# Substitutions in a nanobody directed at a CHAP domain-containing protein

The starting design was a 122-residue nanobody (VHH), modelled against a CHAP domain-containing protein from Gammaproteobacteria with all three CDRs in contact.

Target sequence: MTLDEILAIPYQPNGRSQSGADCYGIVRMARVYLFNKPWMPVHGGVEGSDKRALTDAVRAEAPNYREVRPQPGAIACAFRGSLCTHIAIVVDVDGKRMILETDEPGRGGHGPRLVNLRYFEQRFLKVVYYDD

Starting design: EVQLQASGGGLVQAGGSLRLSCAASGSISSDYVMAWYRQSPGKERELVAKSTRYGTDVADSVKGRFTISNDAAKNTVDLQMNSLKPEDTAVYYCNALNDYYSRGKYTNIDVWGQGTQVTVSS

The two are predicted to dock like this:
């Protein structure tokens, strides 16, 4: 699966597949298909829009990761206080460091997209990067 | 295509208040990062406050004194500055940021307004 194919996956709450994905699902697939990393746990029943459940999933996985600078393959976690509100993944495209993300269309989101790193970091109150 | 016009600067006594306004020529969507920066002579431009769909934040040096807000009716992003100090003297700039690629469409918005001078006298 290529980056362009991942960018074509429609947003789907709790989605973990090529037919639909949420923010956790897109990060999970990108780590495998773009970075040859192990599959992350599915965390069924955790919707990306349920920020408490997303936070709990991130905290359950955090011991397997270390905090890093924004490097390709790193998981970007956005926080509002102690609440993880969004996750995404760092990619390099044409020599530029960007963020691959997805969010629900019609609720201020745009589905899957690439955003500039500075824009991503300024859009959120706090961003932390993790890699294994 | 988005243009920003900052206003509301001026001379004020220490302890006083000012409200800066940044008027946009186009719609400000929730996807924009709207921000106020300032620059004192001989210093780097620094972030003062930002507003995003995920919330607002202000620099530590102005926390509790400055507030950023959006006014959808006026299509402005305002900076309320209270308890002003001589150290707040600077040229204040507003900025709109939205930089992404989606579905074959590239959006590259990083627009700055003209500065407005704020001078705080003792």
């Amino acid at each position: 699966m290529t980056l362009d194919e991942i960018l074509a996956i429609p947003y789907q709450p709790n989605g973990r597949s090529q037919s639909g994905a949420d923010c956790y699902g897109i990060v999970r697939m990108a780590r495998v298909y773009l970075f040859n990393k192990p599959w992350m746990p599915v965390h069924g029943g955790v919707e990306g829009s349920d920020k408490r459940a997303l936070t709990d999933a991130v905290r359950a996985e955090a011991p397997n990761y270390r905090e890093v600078r924004p490097q390709p393959g790193a998981i970007a976690c956005a926080f509002r206080g102690s609440l993880c509100t969004h996750i995404a993944i760092v990619v390099d495209v044409d020599g530029k460091r960007m963020i691959l993300e997805t969010d629900e269309p019609g609720r201020g989101g745009h589905g899957p997209r690439l955003v500039n790193l500075r824009y991503f970091e300024q859009r959120f109150l706090k961003v932390v990067y993790y890699d294994d | 295509e988005v243009q920003l016009q900052a206003s509301g600067g001026g001379l004020v006594q220490a302890g006083g208040s000012l409200r800066l306004s940044c008027a946009a020529s186009g719609s400000i969507s929730s996807d924009y990062v709207m921000a106020w920066y300032r620059q004192s002579p001989g210093k780097e431009r620094e972030l003062v406050a930002k507003s995003t769909r995920y919330g607002t934040d202000v620099a530590d040096s102005v926390k509790g004194r400055f507030t950023i807000s959006n006014d959808a009716a006026k299509n402005t992003v305002d900076l309320q500055m209270n308890s002003l100090k001589p150290e707040d003297t600077a040229v204040y700039y507003c900025n709109a940021l939205n930089d992404y690629y989606s579905r074959g469409k590239y959006t590259n918005i990083d627009v700055w307004g003209q500065g407005t001078q704020v001078t705080v006298s003792s």

All structures and effects described here were predicted computationally and were not verified by measurement. Numbering is sequential along each chain and follows no antibody scheme.

The binder sat around the target helix carrying R118, Y119, Q122 and R123. Binder V33 and L97 packed against this helix, while binder K50 and T52 hydrogen bonded to the backbone at its end. Binder D99 and Y101 made main-chain hydrogen bonds with target N116 and L114. Salt bridges joined binder D31, R53 and D110 to target R113, D103 and R118, respectively. Each variant was compared with the parent sequence, meaning the best design at that point.

## G55R

The predicted effect of G55R was weaker binding. Binder G55, in CDR2, had only grazed target L125, and the variant could not be placed reliably. A long, charged side chain may be a poor neighbour for that leucine. The parent sequence was kept.

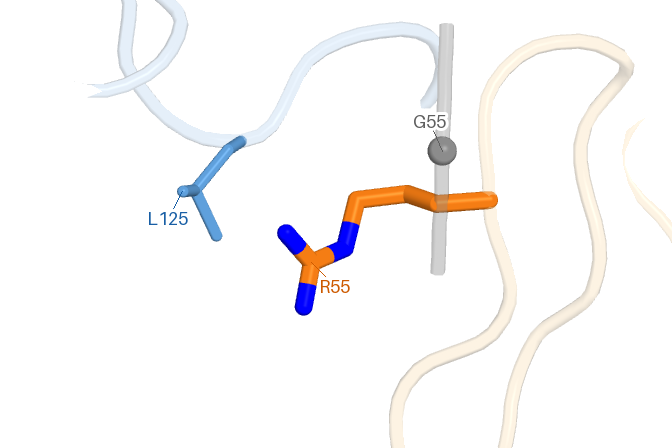
G55R beside target L125, with the old residue in gray, the new in orange and the target in blue. Only one of the repeated predictions is pictured each time, with dashes for its possible hydrogen bonds; the text goes by what most predictions agree on, which may be fewer bonds.

## Y100K/S102G

Carrying Y100K/S102G, the modelled complex appeared far less stable than that of the parent sequence. In CDR3, Y100 had rested against target R113 and V115, while S102 lightly touched target H110, P112 and R113. No dependable pose emerged, and the pair was discarded. Lysine may have been repelled by target R113, or glycine may have loosened the loop.

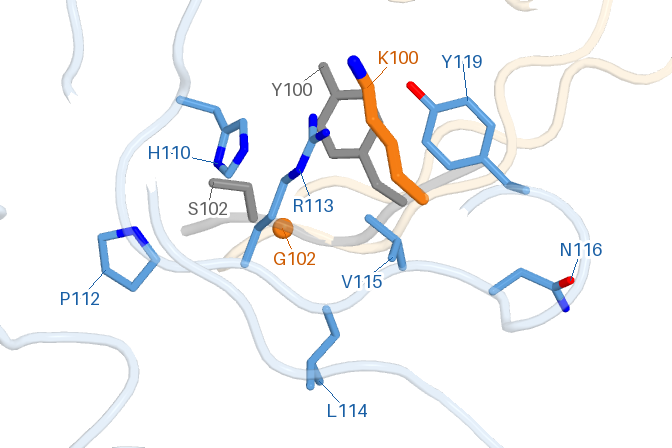
Y100K/S102G near target H110, P112, R113 and V115.

## D99S

Per the model, D99S probably did not alter affinity. In CDR3, D99 had packed against target N116 and Y119 and shared a main-chain hydrogen bond with the former, whereas serine made only glancing contacts. Binder D31 lost its hydrogen bond to target H110 but gained a salt bridge with target R123, which may have compensated. The substitution was not adopted.

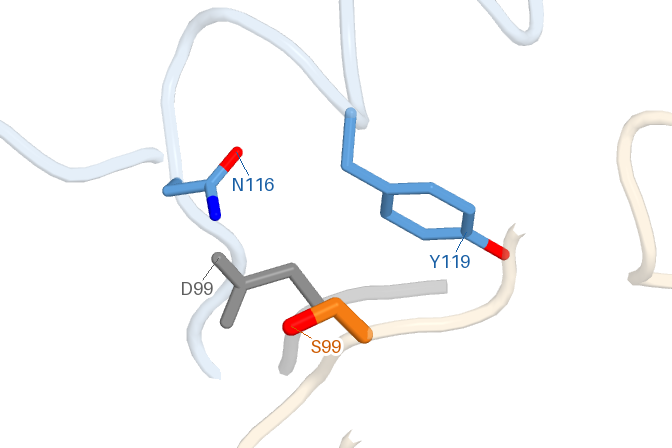
D99S beside target N116 and Y119.

## V33E/R53N

Predicted binding deteriorated sharply after V33E/R53N, and the pair was dropped. Binder V33, in CDR1, had nestled against target Y119, Q122 and R123. Binder R53, in CDR2, had paired with target D103 and hydrogen bonded to the target G108 backbone. The variant's placement was uncertain, but burying a carboxylate and removing a salt bridge could each have been costly.

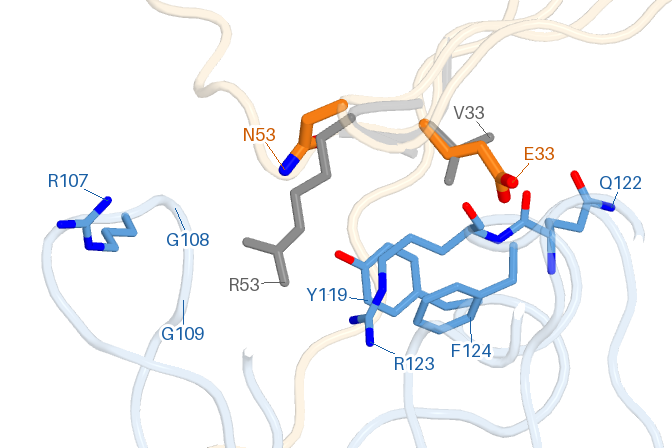
V33E/R53N laid onto the earlier design's pose, near target G108, Y119, Q122 and R123.

## V33F

After V33F, the binder was expected to hold the target more loosely than the parent sequence did. No reliable pose was obtained. Because phenylalanine preserved hydrophobic character, size was the plausible problem: the space against target Y119, Q122 and R123 may not admit a ring. Valine was retained.

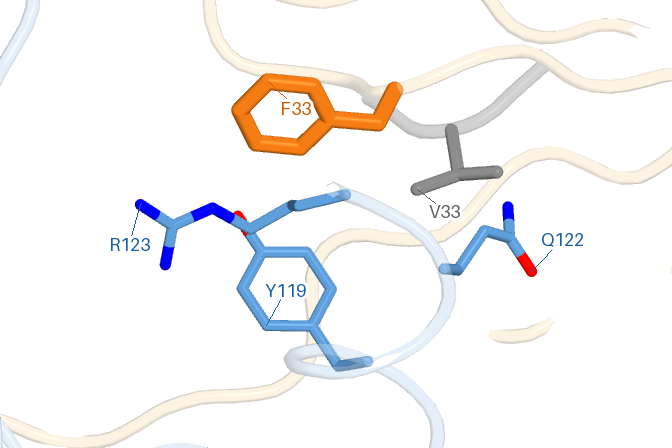
V33F beside target Y119, Q122 and R123.

## K50M

With the binder modified by K50M, computed affinity fell. This CDR2 lysine had donated hydrogen bonds to the backbone of target Q122 and F124. Methionine instead lay against target Q122 and L125, and binder L97 lost its packing with target Q122. Nonpolar contact apparently could not replace an amine suited to the exposed carbonyls at a helix end, and lysine stayed.

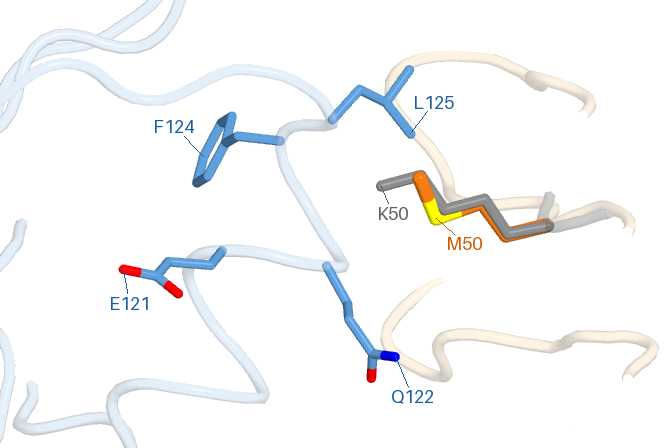
K50M near target E121, Q122, F124 and L125.

## Y54L/L97V

The predicted effect of Y54L/L97V was much weaker binding. In CDR2, Y54 had hydrogen bonded to target D103 and leaned on target R123 and F124. In CDR3, L97 had covered target R118, Y119 and Q122. The variant gave no trustworthy pose and was set aside. Both side chains became smaller, so lost contact at either site could have been responsible.

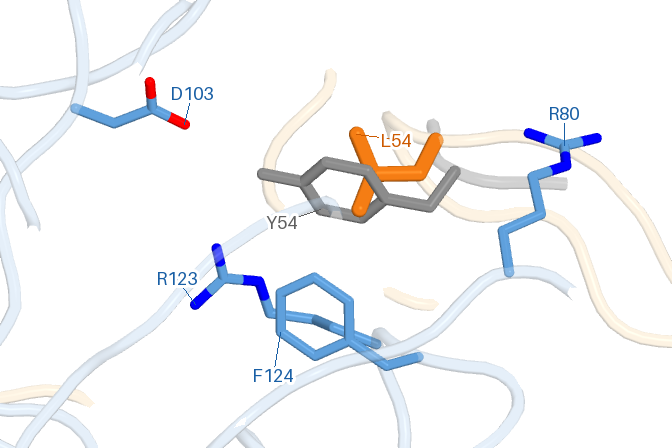
Y54L near target R80, D103, R123 and F124.

## D31M

Carrying D31M, the predicted complex appeared less stable, and the parent sequence was kept. Methionine at this CDR1 position preserved the main-chain hydrogen bond to target Y119 and packed against target G108. However, it gave up aspartate's salt bridge with target R113 and side-chain hydrogen bonds to target H110 and Y119, which probably explained the decline. Binder Y54 also lost its bond to target D103.

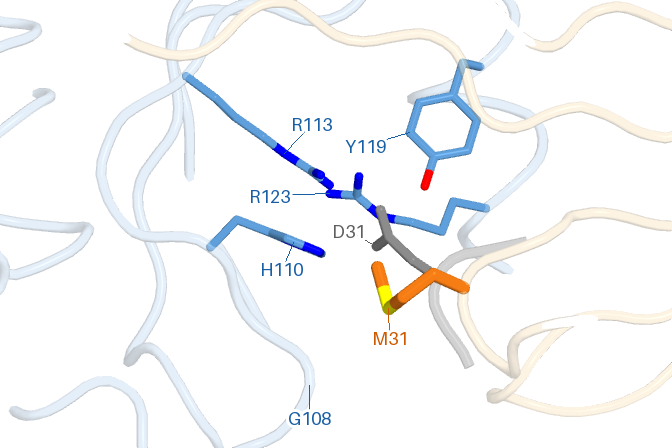
D31M near target G108, H110, R113 and Y119.

## Y54R/D110Y

Per the model, Y54R/D110Y probably lowered affinity greatly. The pair, which was not retained, removed the hydrogen bond from binder Y54 to target D103 and the salt bridge from CDR3 residue D110 to target R118. A new arginine near target R123 might also have been repelled, but no convincing pose was found and the contributions could not be separated.

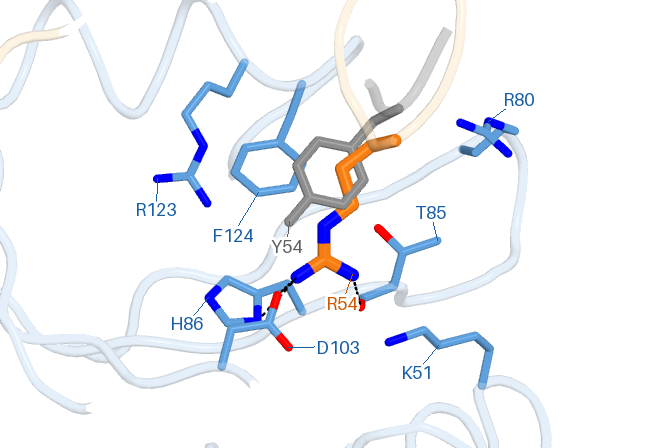
Y54R near target R80, D103, R123 and F124.

## Y106W

Predicted binding improved after Y106W. In CDR3, Y106 had merely brushed target K96, whereas tryptophan packed against target M98. The larger ring plausibly reached a hydrophobic surface that tyrosine had missed. The gain came although binder D31 lost its hydrogen bond to target H110 and binder N98 its packing with target Y119. This variant became the parent sequence.

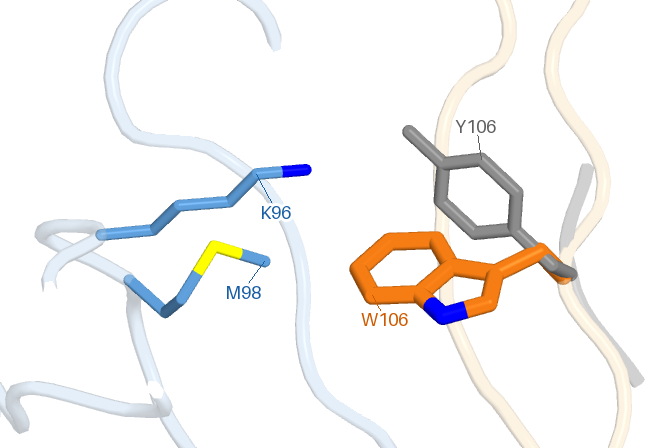
Y106W beside target K96 and M98.

## T52S

After T52S, the binder was predicted to hold the target more tightly than the parent sequence did. Like threonine, the CDR2 serine lay against target R123 and hydrogen bonded to its backbone, so the local contacts did not explain the gain. Removing the methyl group may have let neighbours settle: the binder Y54 backbone now bonded to target R80, and binder D31 regained its bond to target H110. T52S was carried forward.

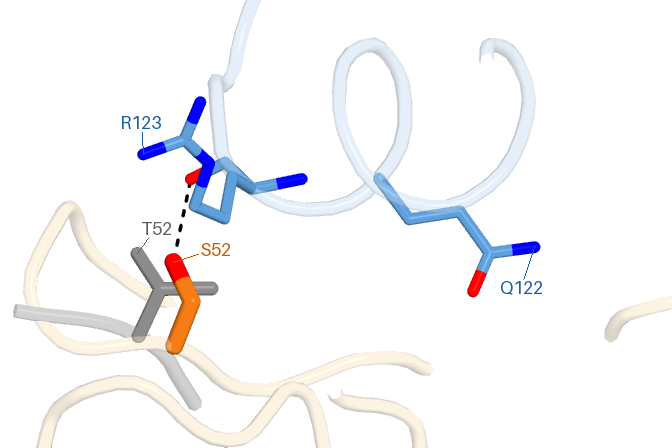
T52S beside target Q122 and R123.

## D110Q

When D110Q was introduced, modelled affinity fell steeply. The salt bridge to target R118 disappeared, and glutamine found no lasting contact. Binder Y37 lost the hydrogen bond it had by then formed with that arginine, and binder L97 no longer packed against it. The carboxylate therefore seemed to position target R118 for its other partners, and aspartate was kept.

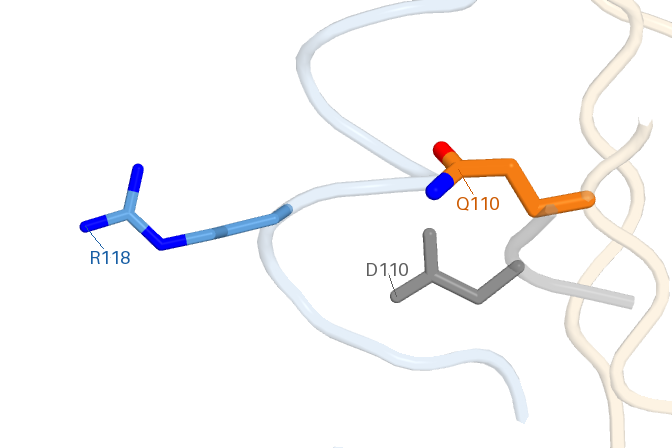
D110Q beside target R118.

## G55V

G55V was predicted to make binding neither stronger nor weaker. Valine turned a marginal contact into packing with target F124 and L125, and binder D57 also reached target L125, but binder D31 lost its hydrogen bond to target H110. The site apparently tolerated a compact nonpolar residue better than arginine, without net benefit. The parent sequence was unchanged.

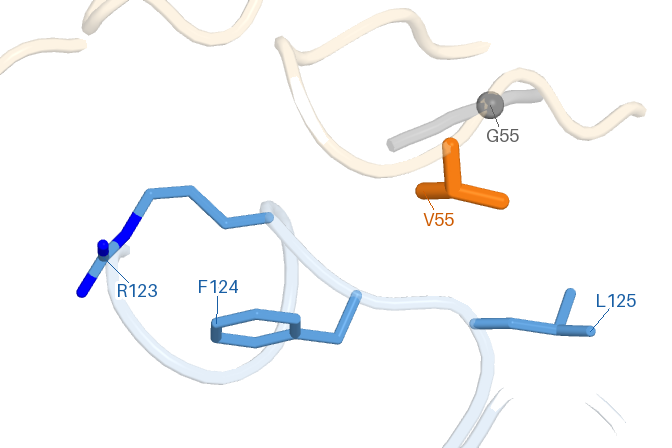
G55V near target R123, F124 and L125.

## Y54E

Carrying Y54E, the modelled complex appeared more stable, and this variant became the parent sequence. Glutamate kept the packing with target R123 and F124, though not the main-chain bond to target R80. Binder N95 gained a hydrogen bond to target R118, while binder R53 lost one to the target R107 backbone and approached the like-charged target R113. An acid may suit this arginine-rich surface, although the glutamate formed no salt bridge.

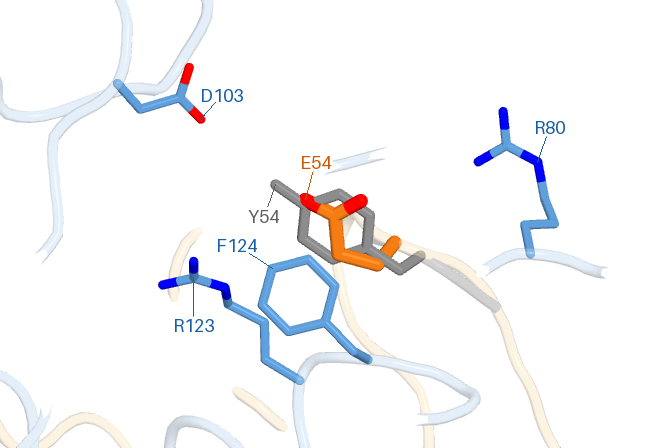
Y54E near target R80, D103, R123 and F124.

## N98D

Per the model, N98D probably lowered affinity. The CDR3 aspartate kept asparagine's hydrogen bond to target Y119 and added packing there. However, binder D31 lost its salt bridge with target R113 and a hydrogen bond to target Y119, and binder Y100 came away from target H110. The added charge may have displaced the D31 carboxylate, which shared the same tyrosine partner. Asparagine was retained.

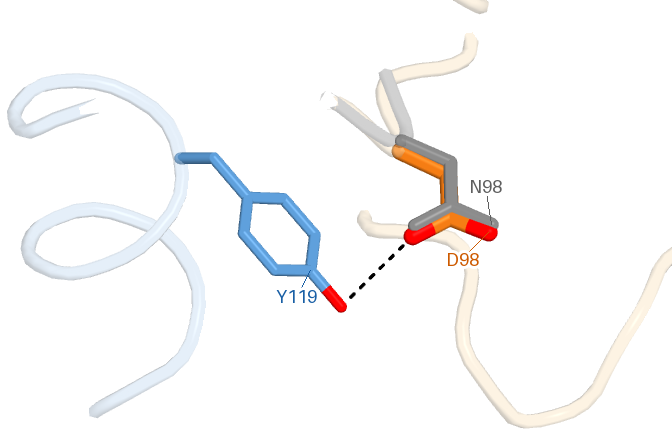
N98D beside target Y119.

## S30L/D99V

Computed binding improved after S30L/D99V, and both substitutions entered the parent sequence. In CDR1, S30 had made no persistent contact, whereas leucine packed against target R107. In CDR3, valine preserved aspartate's packing and main-chain bond with target N116. Binder Y100 gained a hydrogen bond to target H110, while binder R53 lost one to the target G108 backbone. The new leucine contact or valine's preference for an extended backbone could have helped, but neither was tested alone.

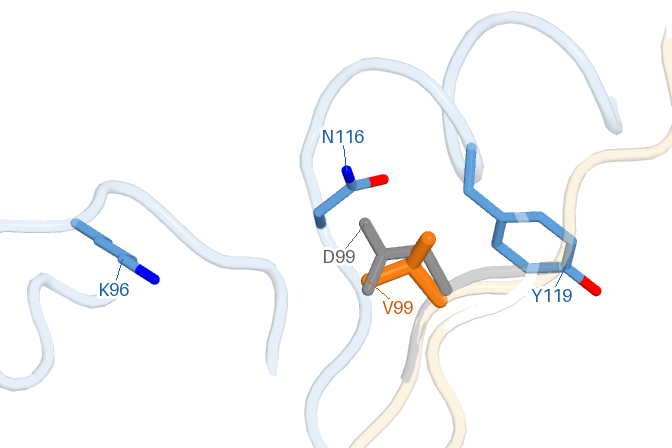
D99V near target K96, N116 and Y119.

## Y101Q

After Y101Q, the binder was expected to hold the target about as tightly as the parent sequence did. Glutamine lost this CDR3 tyrosine's packing with target L7 and L114 but kept the main-chain bond to the latter. Elsewhere, contacts with the target helix were both gained and lost. The backbone seemed to matter more here than the ring, and the substitution was not adopted.

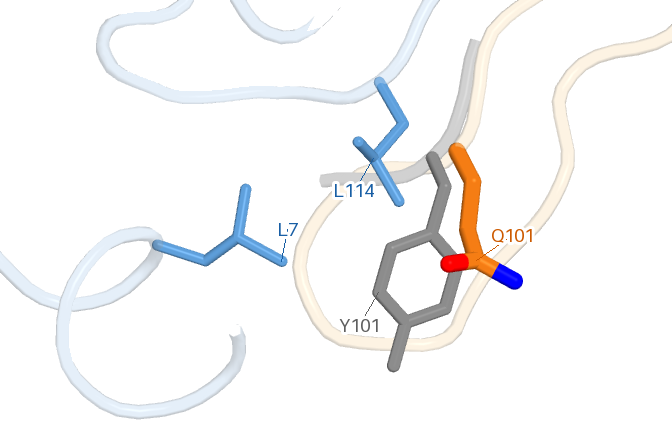
Y101Q beside target L7 and L114.

## S30L/T52S/Y54E/D99V/Y106W

The best design overall carried S30L/T52S/Y54E/D99V/Y106W. It was predicted to bind far better than the starting design, and its interface was modelled with confidence. Some like charges remained close, with binder E54 near target D103 and binder R53 near target R113 and R123.

Final design: EVQLQASGGGLVQAGGSLRLSCAASGSISLDYVMAWYRQSPGKERELVAKSSREGTDVADSVKGRFTISNDAAKNTVDLQMNSLKPEDTAVYYCNALNVYYSRGKWTNIDVWGQGTQVTVSS

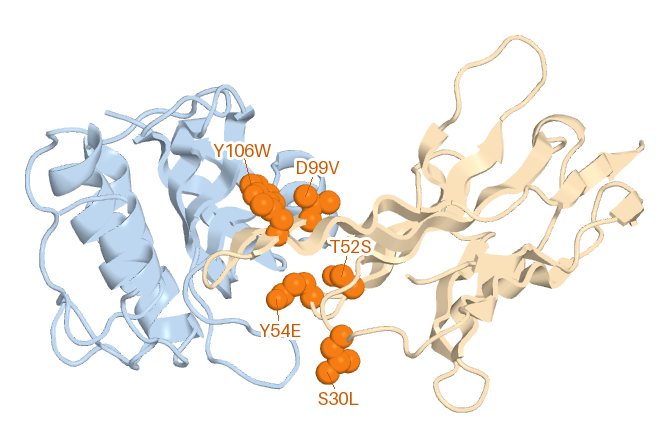
The whole final complex, with the target in pale blue, the binder in pale orange and side chains that differ from the start as orange spheres.

## What the predictions favored at this target

The predictions favored acidic binder residues facing the target's arginines, particularly D110 at target R118 and D31 at target R113. Glutamate was also preferred to tyrosine at binder position 54. Around the target helix, the binder fared best with a compact valine at 33, a hydrogen-bonding lysine at 50 and a small serine at 52. Binder R53, L97 and Y100 supplied a salt bridge, aliphatic packing and aromatic packing, although each was changed only as part of a pair.

Main-chain bonds from binder positions 99 and 101 to target N116 and L114 left some freedom in side-chain choice. Farther out, the predictions favored tryptophan at binder position 106 against target M98, and leucine at 30 against target R107 when combined with valine at 99.

The binder changes to avoid, by these predictions, were neutralizing D31, K50 or D110, putting a bulky ring at 33, placing arginine at 55, and adding an acid at 98, where it appeared to disturb the contacts of D31.